Interviewer: The target is a DUF4404 family protein from Pseudomonas, with this sequence: MPDREKLKQQADIVSKQLEEHPDLPLEKRQALEKLVADLNFQLQMEPGAQSPSIADDFNKAAIEFESSHPGLAGAFRNIVTTLGSMGI

The starting binder is a nanobody of 120 residues: QGQLVESGGGLVQPGGSLRLSCADAGSTDSFAFMGWYRQAPGKERELVAKIYSDGTTDYADFVKGRFTISRDNAKSTLYLQMNSLKPEDTAMYYCAKATRLSGSAWKAYWGQGTRVTVSA

Predicted structure:
């Protein structure tokens, strides 16, 4: 599976998991939804037009949620891994 | 389908100010964020500023407090107030909108750009 298609699927997984976690504080949910929006917009840009390190933002989220929401943290780590394989 | 139209570009002296506008004509669709990007000749397009639908903002480091992004929701218009302009700010400025359609589907809209030239 091409890395860009894999990333789109991974972003969808995160979006679904956010819907399945009503226990998330509104502030945290909103912050994660912004990360997902940023990722999806960058997927539509030319490769050379992308901003620095969205991978760092997802890695920080994975660390933050590892204890309380391990499924969500795993989804974030998968995104970081795929970004790394794309050279991001 | 939304259409973005930028205006407000022009020629200005260093230290001057310009206000860019971006009309999101005919659109009542929700959006995730809108933003301003710029591209100087021979360079890659880069983010200047973005504003999310909840009103929070994010700026590129080179802005350093000189620019302010805002949106008038009633008029569906995005603004960029640019103060203390420098020759390095010379570029074509583009308005962009990121829209969630449904599920995992996303759409990006771009305007045609408005030119800003900062020169003595």
């Amino acid at each position: 599976m091409p890395d860009r298609e894999k990333l789109k699927q991974q972003a969808d997984i995160v979006s679904k998991q956010l819907e399945e976690h009503p226990d998330l504080p509104l502030e945290k949910r909103q912050a994660l939804e912004k990360l997902v929006a940023d990722l999806n917009f960058q997927l539509q840009m030319e490769p050379g037009a992308q901003s620095p390190s969205i991978a760092d933002d997802f890695n920080k989220a994975a660390i933050e949620f590892e204890s309380s929401h391990p499924g969500l943290a795993g989804a974030f780590r998968n995104i970081v891994t795929t970004l790394g394989s794309m050279g991001i | 389908q939304g259409q973005l139209v930028e205006s407000g570009g022009g020629l200005v002296q260093p230290g001057g100010s310009l206000r860019l506008s971006c009309a999101d004509a005919g659109s009542t669709d929700s959006f995730a964020f809108m933003g301003w990007y710029r591209q100087a000749p021979g360079k890659e397009r880069e983010l200047v500023a973005k504003i999310y639908s909840d009103g929070t903002t994010d700026y590129a480091d080179f802005v350093k407090g000189r620019f302010t992004i805002s949106r008038d929701n009633a008029k569906s218009t995005l603004y960029l107030q640019m103060n203390s302009l420098k020759p390095e700010d010379t570029a074509m400025y583009y308005c962009a909108k990121a829209t969630r359609l449904s599920g995992s589907a996303w759409k990006a809209y771009w305007g045609q750009g408005t030119r800003v030239t900062v020169s003595a």

Where do they meet?

Designer: On a mostly helical surface of the target. Every structure and effect on binding here is computed, not measured. Numbering runs sequentially along each chain, with no antibody scheme.

The target's Phe41 is surrounded by the binder's Phe33 in CDR1, Ala96, Ala98 and Ala108 in CDR3, and Tyr37 and Trp110 in the framework. Nearby, the target's Lys34 and Asp38 form salt bridges and hydrogen bonds with CDR2. The binder's Trp106 lies against the target's Ala37 and Asn40, and CDR3 also reaches the target's Asp12.

Interviewer: The first round changes the binder's lysine 50 to arginine, in CDR2. What happens?

Designer: It is predicted to bind far worse. Lys50 forms a salt bridge with the target's Asp38, whereas the arginine variant cannot be placed reliably on the target. The charge is the same, so the site probably depends on lysine's reach or smaller tip. The starting design remains the running best.

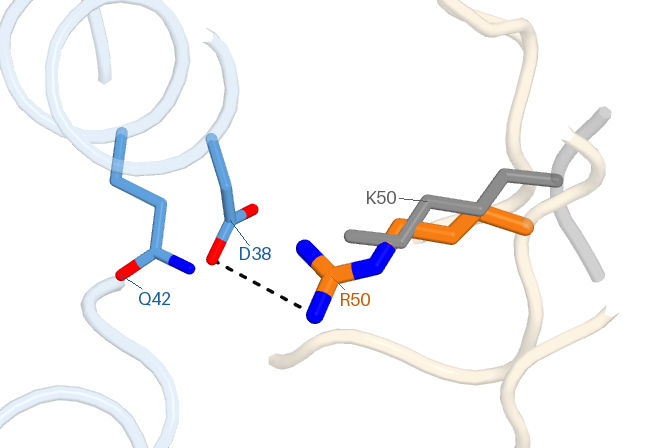
Lysine 50 to arginine near the target's Asp38 and Gln42, with the old side chain gray, the new one orange and target residues blue. These views use one predicted model apiece and draw its polar contacts as dashes; the text goes by what most predictions agree on, which may be fewer bonds.

Interviewer: What about glycine 103 to isoleucine, in CDR3?

Designer: That is expected to be a stronger binder, and it becomes the running best. Glycine has no lasting contact, while isoleucine rests against the target's Ser15, Lys16 and Glu19. These are polar residues, but their carbon segments offer a surface for a nonpolar side chain. The binder also gains hydrogen bonds from Arg100 to the target's Ser15 and from the Ser104 backbone to the target's Lys8.

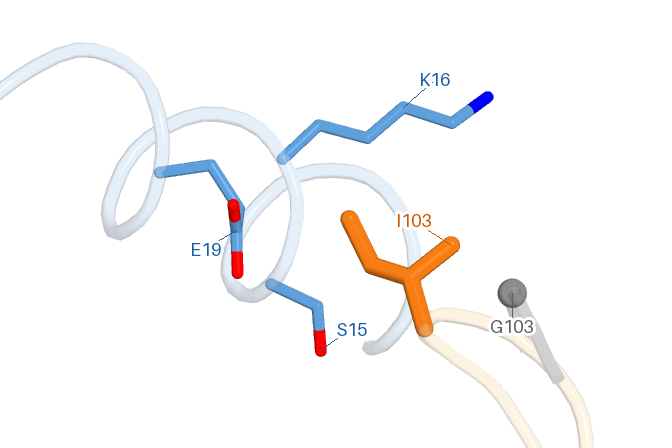
Glycine 103 to isoleucine, beside the target's Ser15, Lys16 and Glu19.

Interviewer: And tyrosine 52 to tryptophan, in CDR2?

Designer: The prediction is worse binding, so tyrosine stays. Tyr52 lies along the target's Lys34 and hydrogen-bonds to Asp38. Tryptophan touches both, plus Ala37, but loses that bond, and the bond from the binder's Arg100 to Ser15 goes too. The broader ring apparently cannot make up for them.

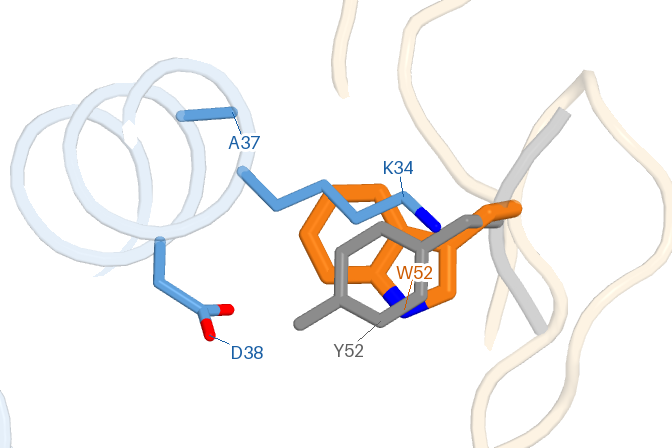
Tyrosine 52 to tryptophan, with the target's Lys34, Ala37 and Asp38.

Interviewer: Back in CDR3, how does serine 104 to threonine fare?

Designer: It is predicted to bind better and is carried forward. The backbone hydrogen bond to the target's Lys8 survives, and threonine adds contact with Asp12 and Lys16. Its extra methyl group plausibly improves the fit against this helix while the side chain keeps its hydroxyl.

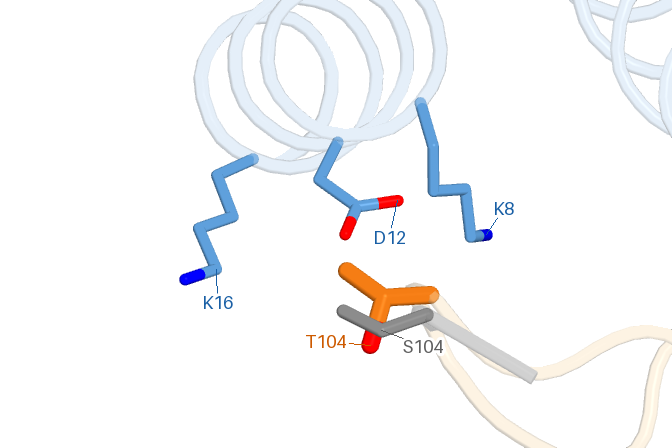
Serine 104 to threonine, near the target's Lys8, Asp12 and Lys16.

Interviewer: The next round pairs threonine 57 to isoleucine, in CDR2, with alanine 98 to isoleucine, in CDR3. What is the result?

Designer: Together they give what is expected to be a stronger binder, and both join the running best. Position 57 has no consistent contact with the target before or after. At 98, alanine touches only the target's Phe41, while the longer isoleucine reaches Asn40 as well. The binder's Tyr37 loses contact with the target's Met45. Filling space beside Phe41 is a reasonable explanation, but this round cannot separate the two changes.

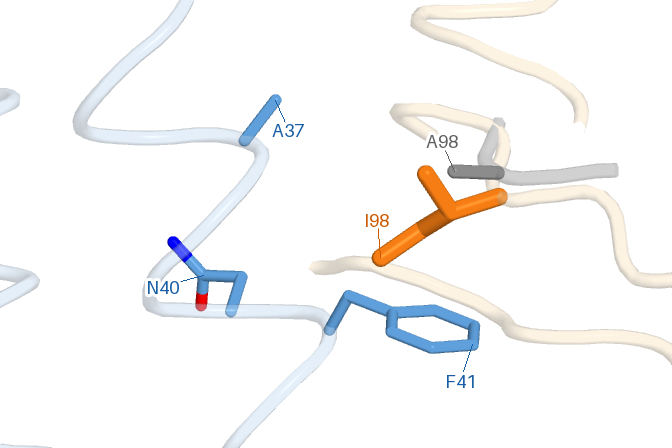
Alanine 98 to isoleucine, with the target's Ala37, Asn40 and Phe41.

Interviewer: What does isoleucine 103 to valine do?

Designer: Predicted binding is about the same, and the running best keeps isoleucine. In that design Ile103 touches the target's Ser15 and Glu19; valine covers both, along with Lys16. A branched nonpolar side chain one carbon smaller seems sufficient here.

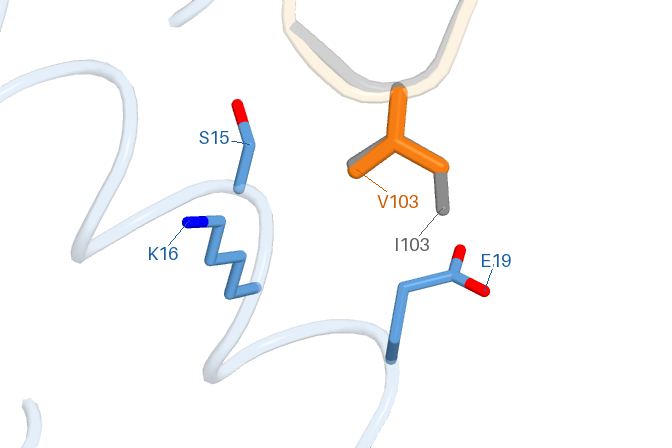
Isoleucine 103 to valine, beside the target's Ser15, Lys16 and Glu19.

Interviewer: And in CDR1, phenylalanine 33 to isoleucine?

Designer: A weaker binder is expected, so the change is dropped. Phe33 sits against the target's Ala37 and Phe41, and isoleucine touches these plus Asp38. In the binder's framework, Trp110 loses Phe41 while Tyr37 regains Met45. A flat ring may organize the cluster around Phe41 better than a branched chain does.

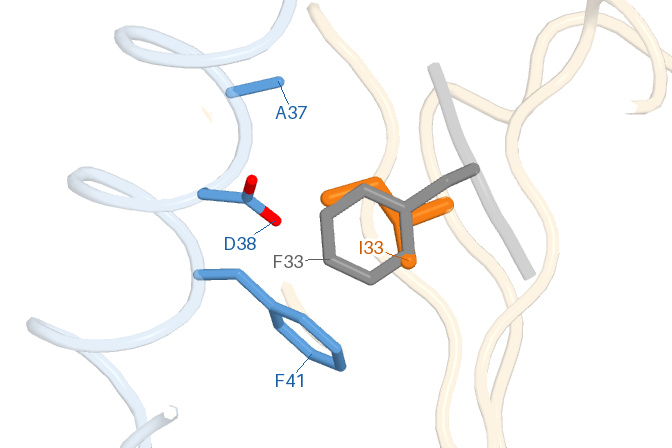
Phenylalanine 33 to isoleucine, with the target's Ala37, Asp38 and Phe41.

Interviewer: How about isoleucine 98 to valine?

Designer: This variant is predicted to bind worse. Valine still meets the target's Phe41 but no longer reaches Asn40. The binder's Ala108 also stops nestling against the target's Gln44, although Ile103 picks up Lys16. Since position 57 is unchanged, this suggests that the size of residue 98 matters in its own right. Isoleucine stays.

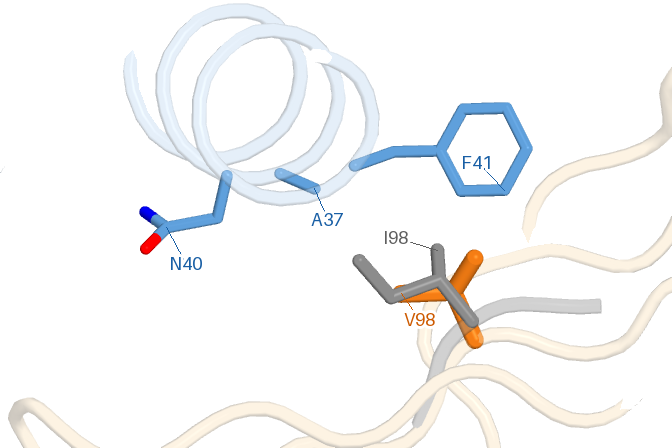
Isoleucine 98 to valine, near the target's Ala37, Asn40 and Phe41.

Interviewer: What comes of phenylalanine 33 to tyrosine?

Designer: It is expected to be a much weaker binder, and phenylalanine is retained. Tyrosine keeps the contacts with the target's Ala37 and Phe41 and adds Asp38, so the contacts alone don't explain the drop. Possibly the added hydroxyl is poorly accommodated so close to the charged patch.

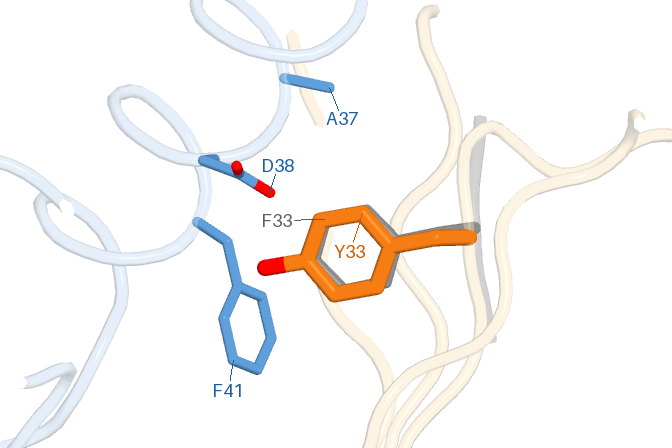
Phenylalanine 33 to tyrosine, beside the target's Ala37, Asp38 and Phe41.

Interviewer: Now two CDR3 changes come together, isoleucine 98 to aspartate and tryptophan 106 to phenylalanine. How do they do?

Designer: The pair is predicted to bind far worse, and neither is kept. Asp98 loses the target's Asn40 and puts a negative charge against the nonpolar Phe41. Phe106 still touches the target's Ala37 and Asn40, but lacks tryptophan's contact with Val36 and the backbone hydrogen bond to Gln44. The binder's Tyr37 regains Met45. Either change could account for the loss, or both may contribute.

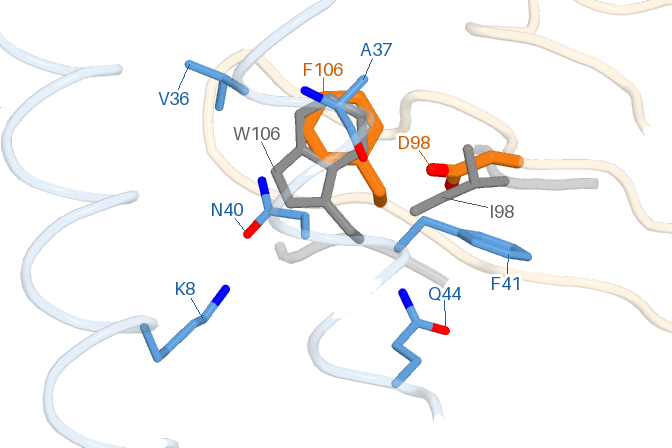
Isoleucine 98 to aspartate and tryptophan 106 to phenylalanine, with target residues including Val36, Asn40, Phe41 and Gln44.

Interviewer: What about threonine 56 to serine, in CDR2?

Designer: Expected binding is essentially unchanged, so the running best stands. Both side chains hydrogen-bond to the target's Lys34, which suggests that threonine's methyl group is dispensable. A new contact between the binder's Leu47 and the target's Pro52 brings no evident gain.

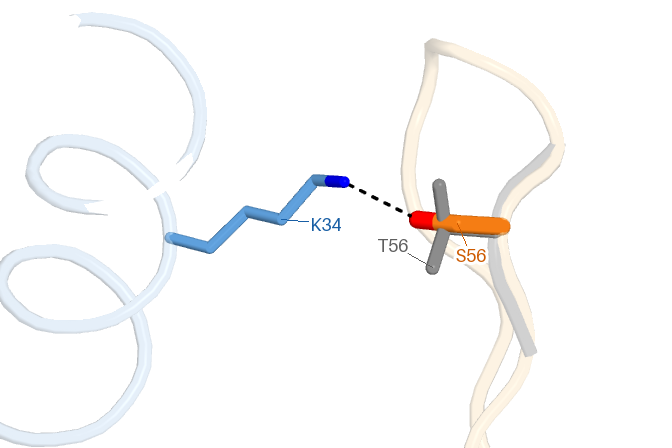
Threonine 56 to serine, next to the target's Lys34.

Interviewer: And arginine 100 to glutamate, in CDR3?

Designer: Far worse binding is predicted. In the running best, Arg100 forms a salt bridge with the target's Glu33. With glutamate, no dependable arrangement of the complex emerges. Reversing the charge probably turns an attraction into a repulsion, and arginine remains.

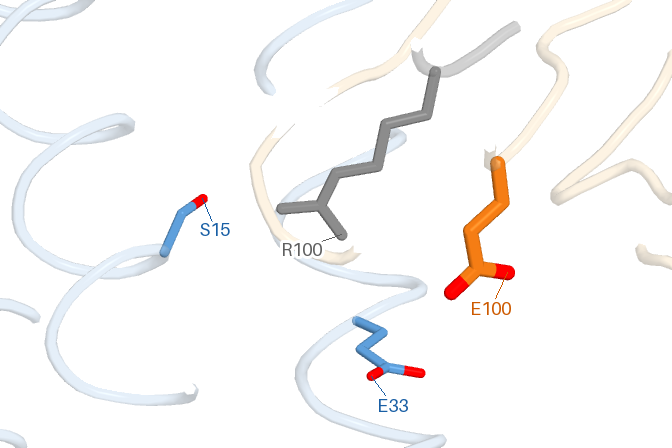
Arginine 100 to glutamate, with the target's Ser15 and Glu33.

Interviewer: How does tyrosine 52 to isoleucine turn out?

Designer: It is expected to be a far weaker binder and is set aside. Its position on the target is too uncertain to read new contacts. Isoleucine has neither the ring that lies along the target's Lys34 nor the hydroxyl that can bond to Asp38, which is the likely cause.

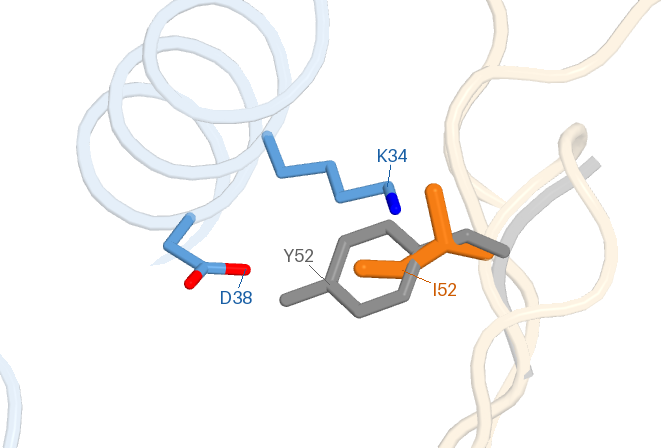
Tyrosine 52 to isoleucine, laid onto the earlier design's pose near the target's Lys34 and Asp38.

Interviewer: What happens with isoleucine 103 to serine?

Designer: That one is predicted to bind worse, so isoleucine stays. Serine only grazes the target's Ser15 and Glu19, where isoleucine sits snugly, and the binder's Trp106 loses contact with the target's Val36. Taken with glycine and valine, this points to a need for some nonpolar bulk at 103.

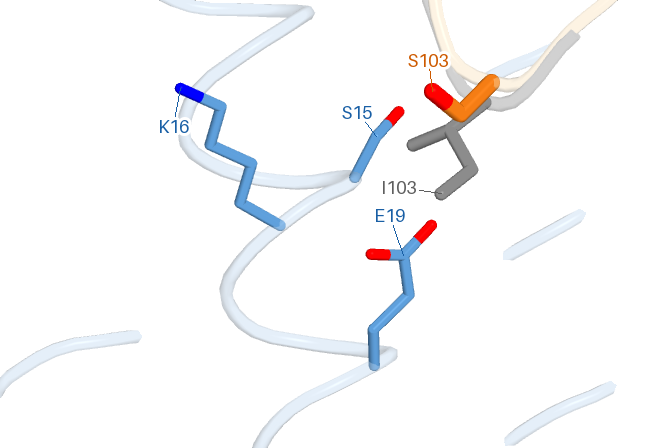
Isoleucine 103 to serine, beside the target's Ser15, Lys16 and Glu19.

Interviewer: Another round combines phenylalanine 33 to tryptophan with tyrosine 52 to leucine. What is the outcome?

Designer: A much weaker binder is expected, and neither change goes forward. The variant has no trustworthy placement on the target. Tryptophan may crowd the space by the target's Ala37 and Phe41, and leucine's side chain cannot hydrogen-bond to Asp38, but their separate effects are unknown.

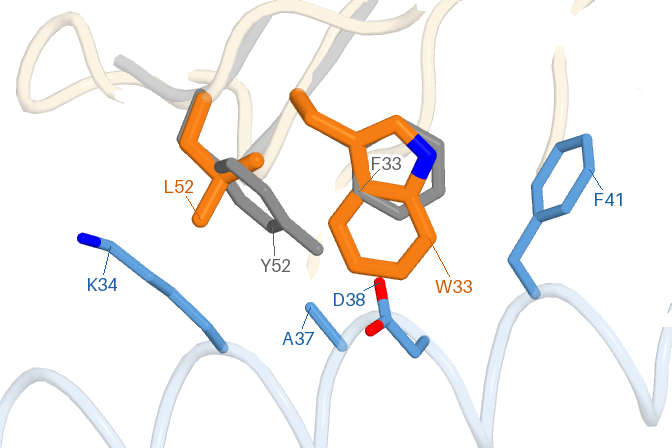
Phenylalanine 33 to tryptophan and tyrosine 52 to leucine, overlaid on the earlier design's pose with the target's Lys34, Ala37, Asp38 and Phe41.

Interviewer: And tyrosine 52 to aspartate?

Designer: It is predicted to bind far worse, and tyrosine is kept. The geometry of the complex is again uncertain. Aspartate could in principle pair with the target's Lys34, but it removes the ring and would bring a negative charge near Asp38. None of the replacements at 52 shows tyrosine's bond to that residue, which may be their shared weakness.

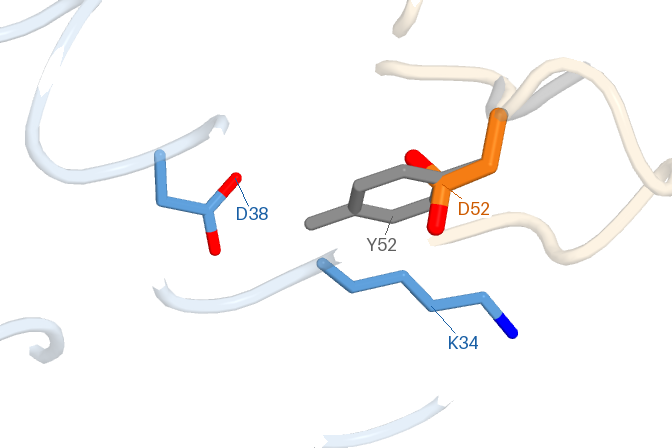
Tyrosine 52 to aspartate, superimposed on the earlier design's pose beside the target's Lys34 and Asp38.

Interviewer: What about alanine 96 to methionine, in CDR3?

Designer: It is predicted to bind about as well as the running best, which keeps alanine. Both residues touch the target's Phe41. With methionine, the binder's Phe33, Tyr37 and Glu46 gain contacts with the target's Asp38, Met45 and Gln50, respectively. There seems to be room for the longer chain, but added contact need not mean improvement.

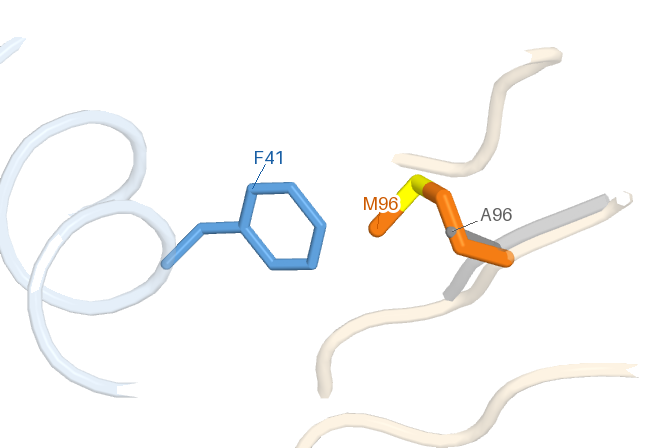
Alanine 96 to methionine, next to the target's Phe41.

Interviewer: Which design comes out best overall?

Designer: The one from the fifth round: QGQLVESGGGLVQPGGSLRLSCADAGSTDSFAFMGWYRQAPGKERELVAKIYSDGTIDYADFVKGRFTISRDNAKSTLYLQMNSLKPEDTAMYYCAKITRLSITAWKAYWGQGTRVTVSA

It carries threonine 57 to isoleucine, alanine 98 to isoleucine, glycine 103 to isoleucine and serine 104 to threonine. It is predicted to bind far better than the start, and its interface is modelled with confidence.

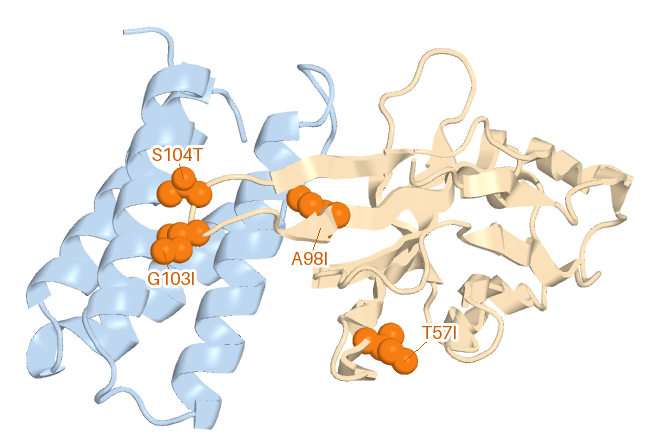
The whole final complex, with the target pale blue, the binder pale orange and side chains that differ from the start as orange spheres.

Interviewer: So what does this target want from a binder?

Designer: The predictions favor a fitted nonpolar shell around the target's Phe41, with phenylalanine at binder position 33 and isoleucine at 98, long enough to reach the target's Asn40. Alanine or methionine serves at 96. The binder's Trp106 covers the neighboring surface, though its contribution is never isolated.

They also favor specific partners for the target's charges: the binder's Lys50 and Tyr52 for Asp38, Arg100 for Glu33, and threonine or serine at 56 for Lys34, alongside the unvaried Asp54. Against the target's helix from Lys8 to Glu19, they prefer branched side chains, isoleucine or valine at binder position 103 and threonine at 104.

What they disfavor in the binder is a negative charge at 52 or 100, and possibly 98, along with too little bulk at 98 or 103 and replacing the rings at 33 and 52. Even similar residues call for care: arginine at 50 and tyrosine at 33 look like mild changes, yet both are predicted to bind far worse.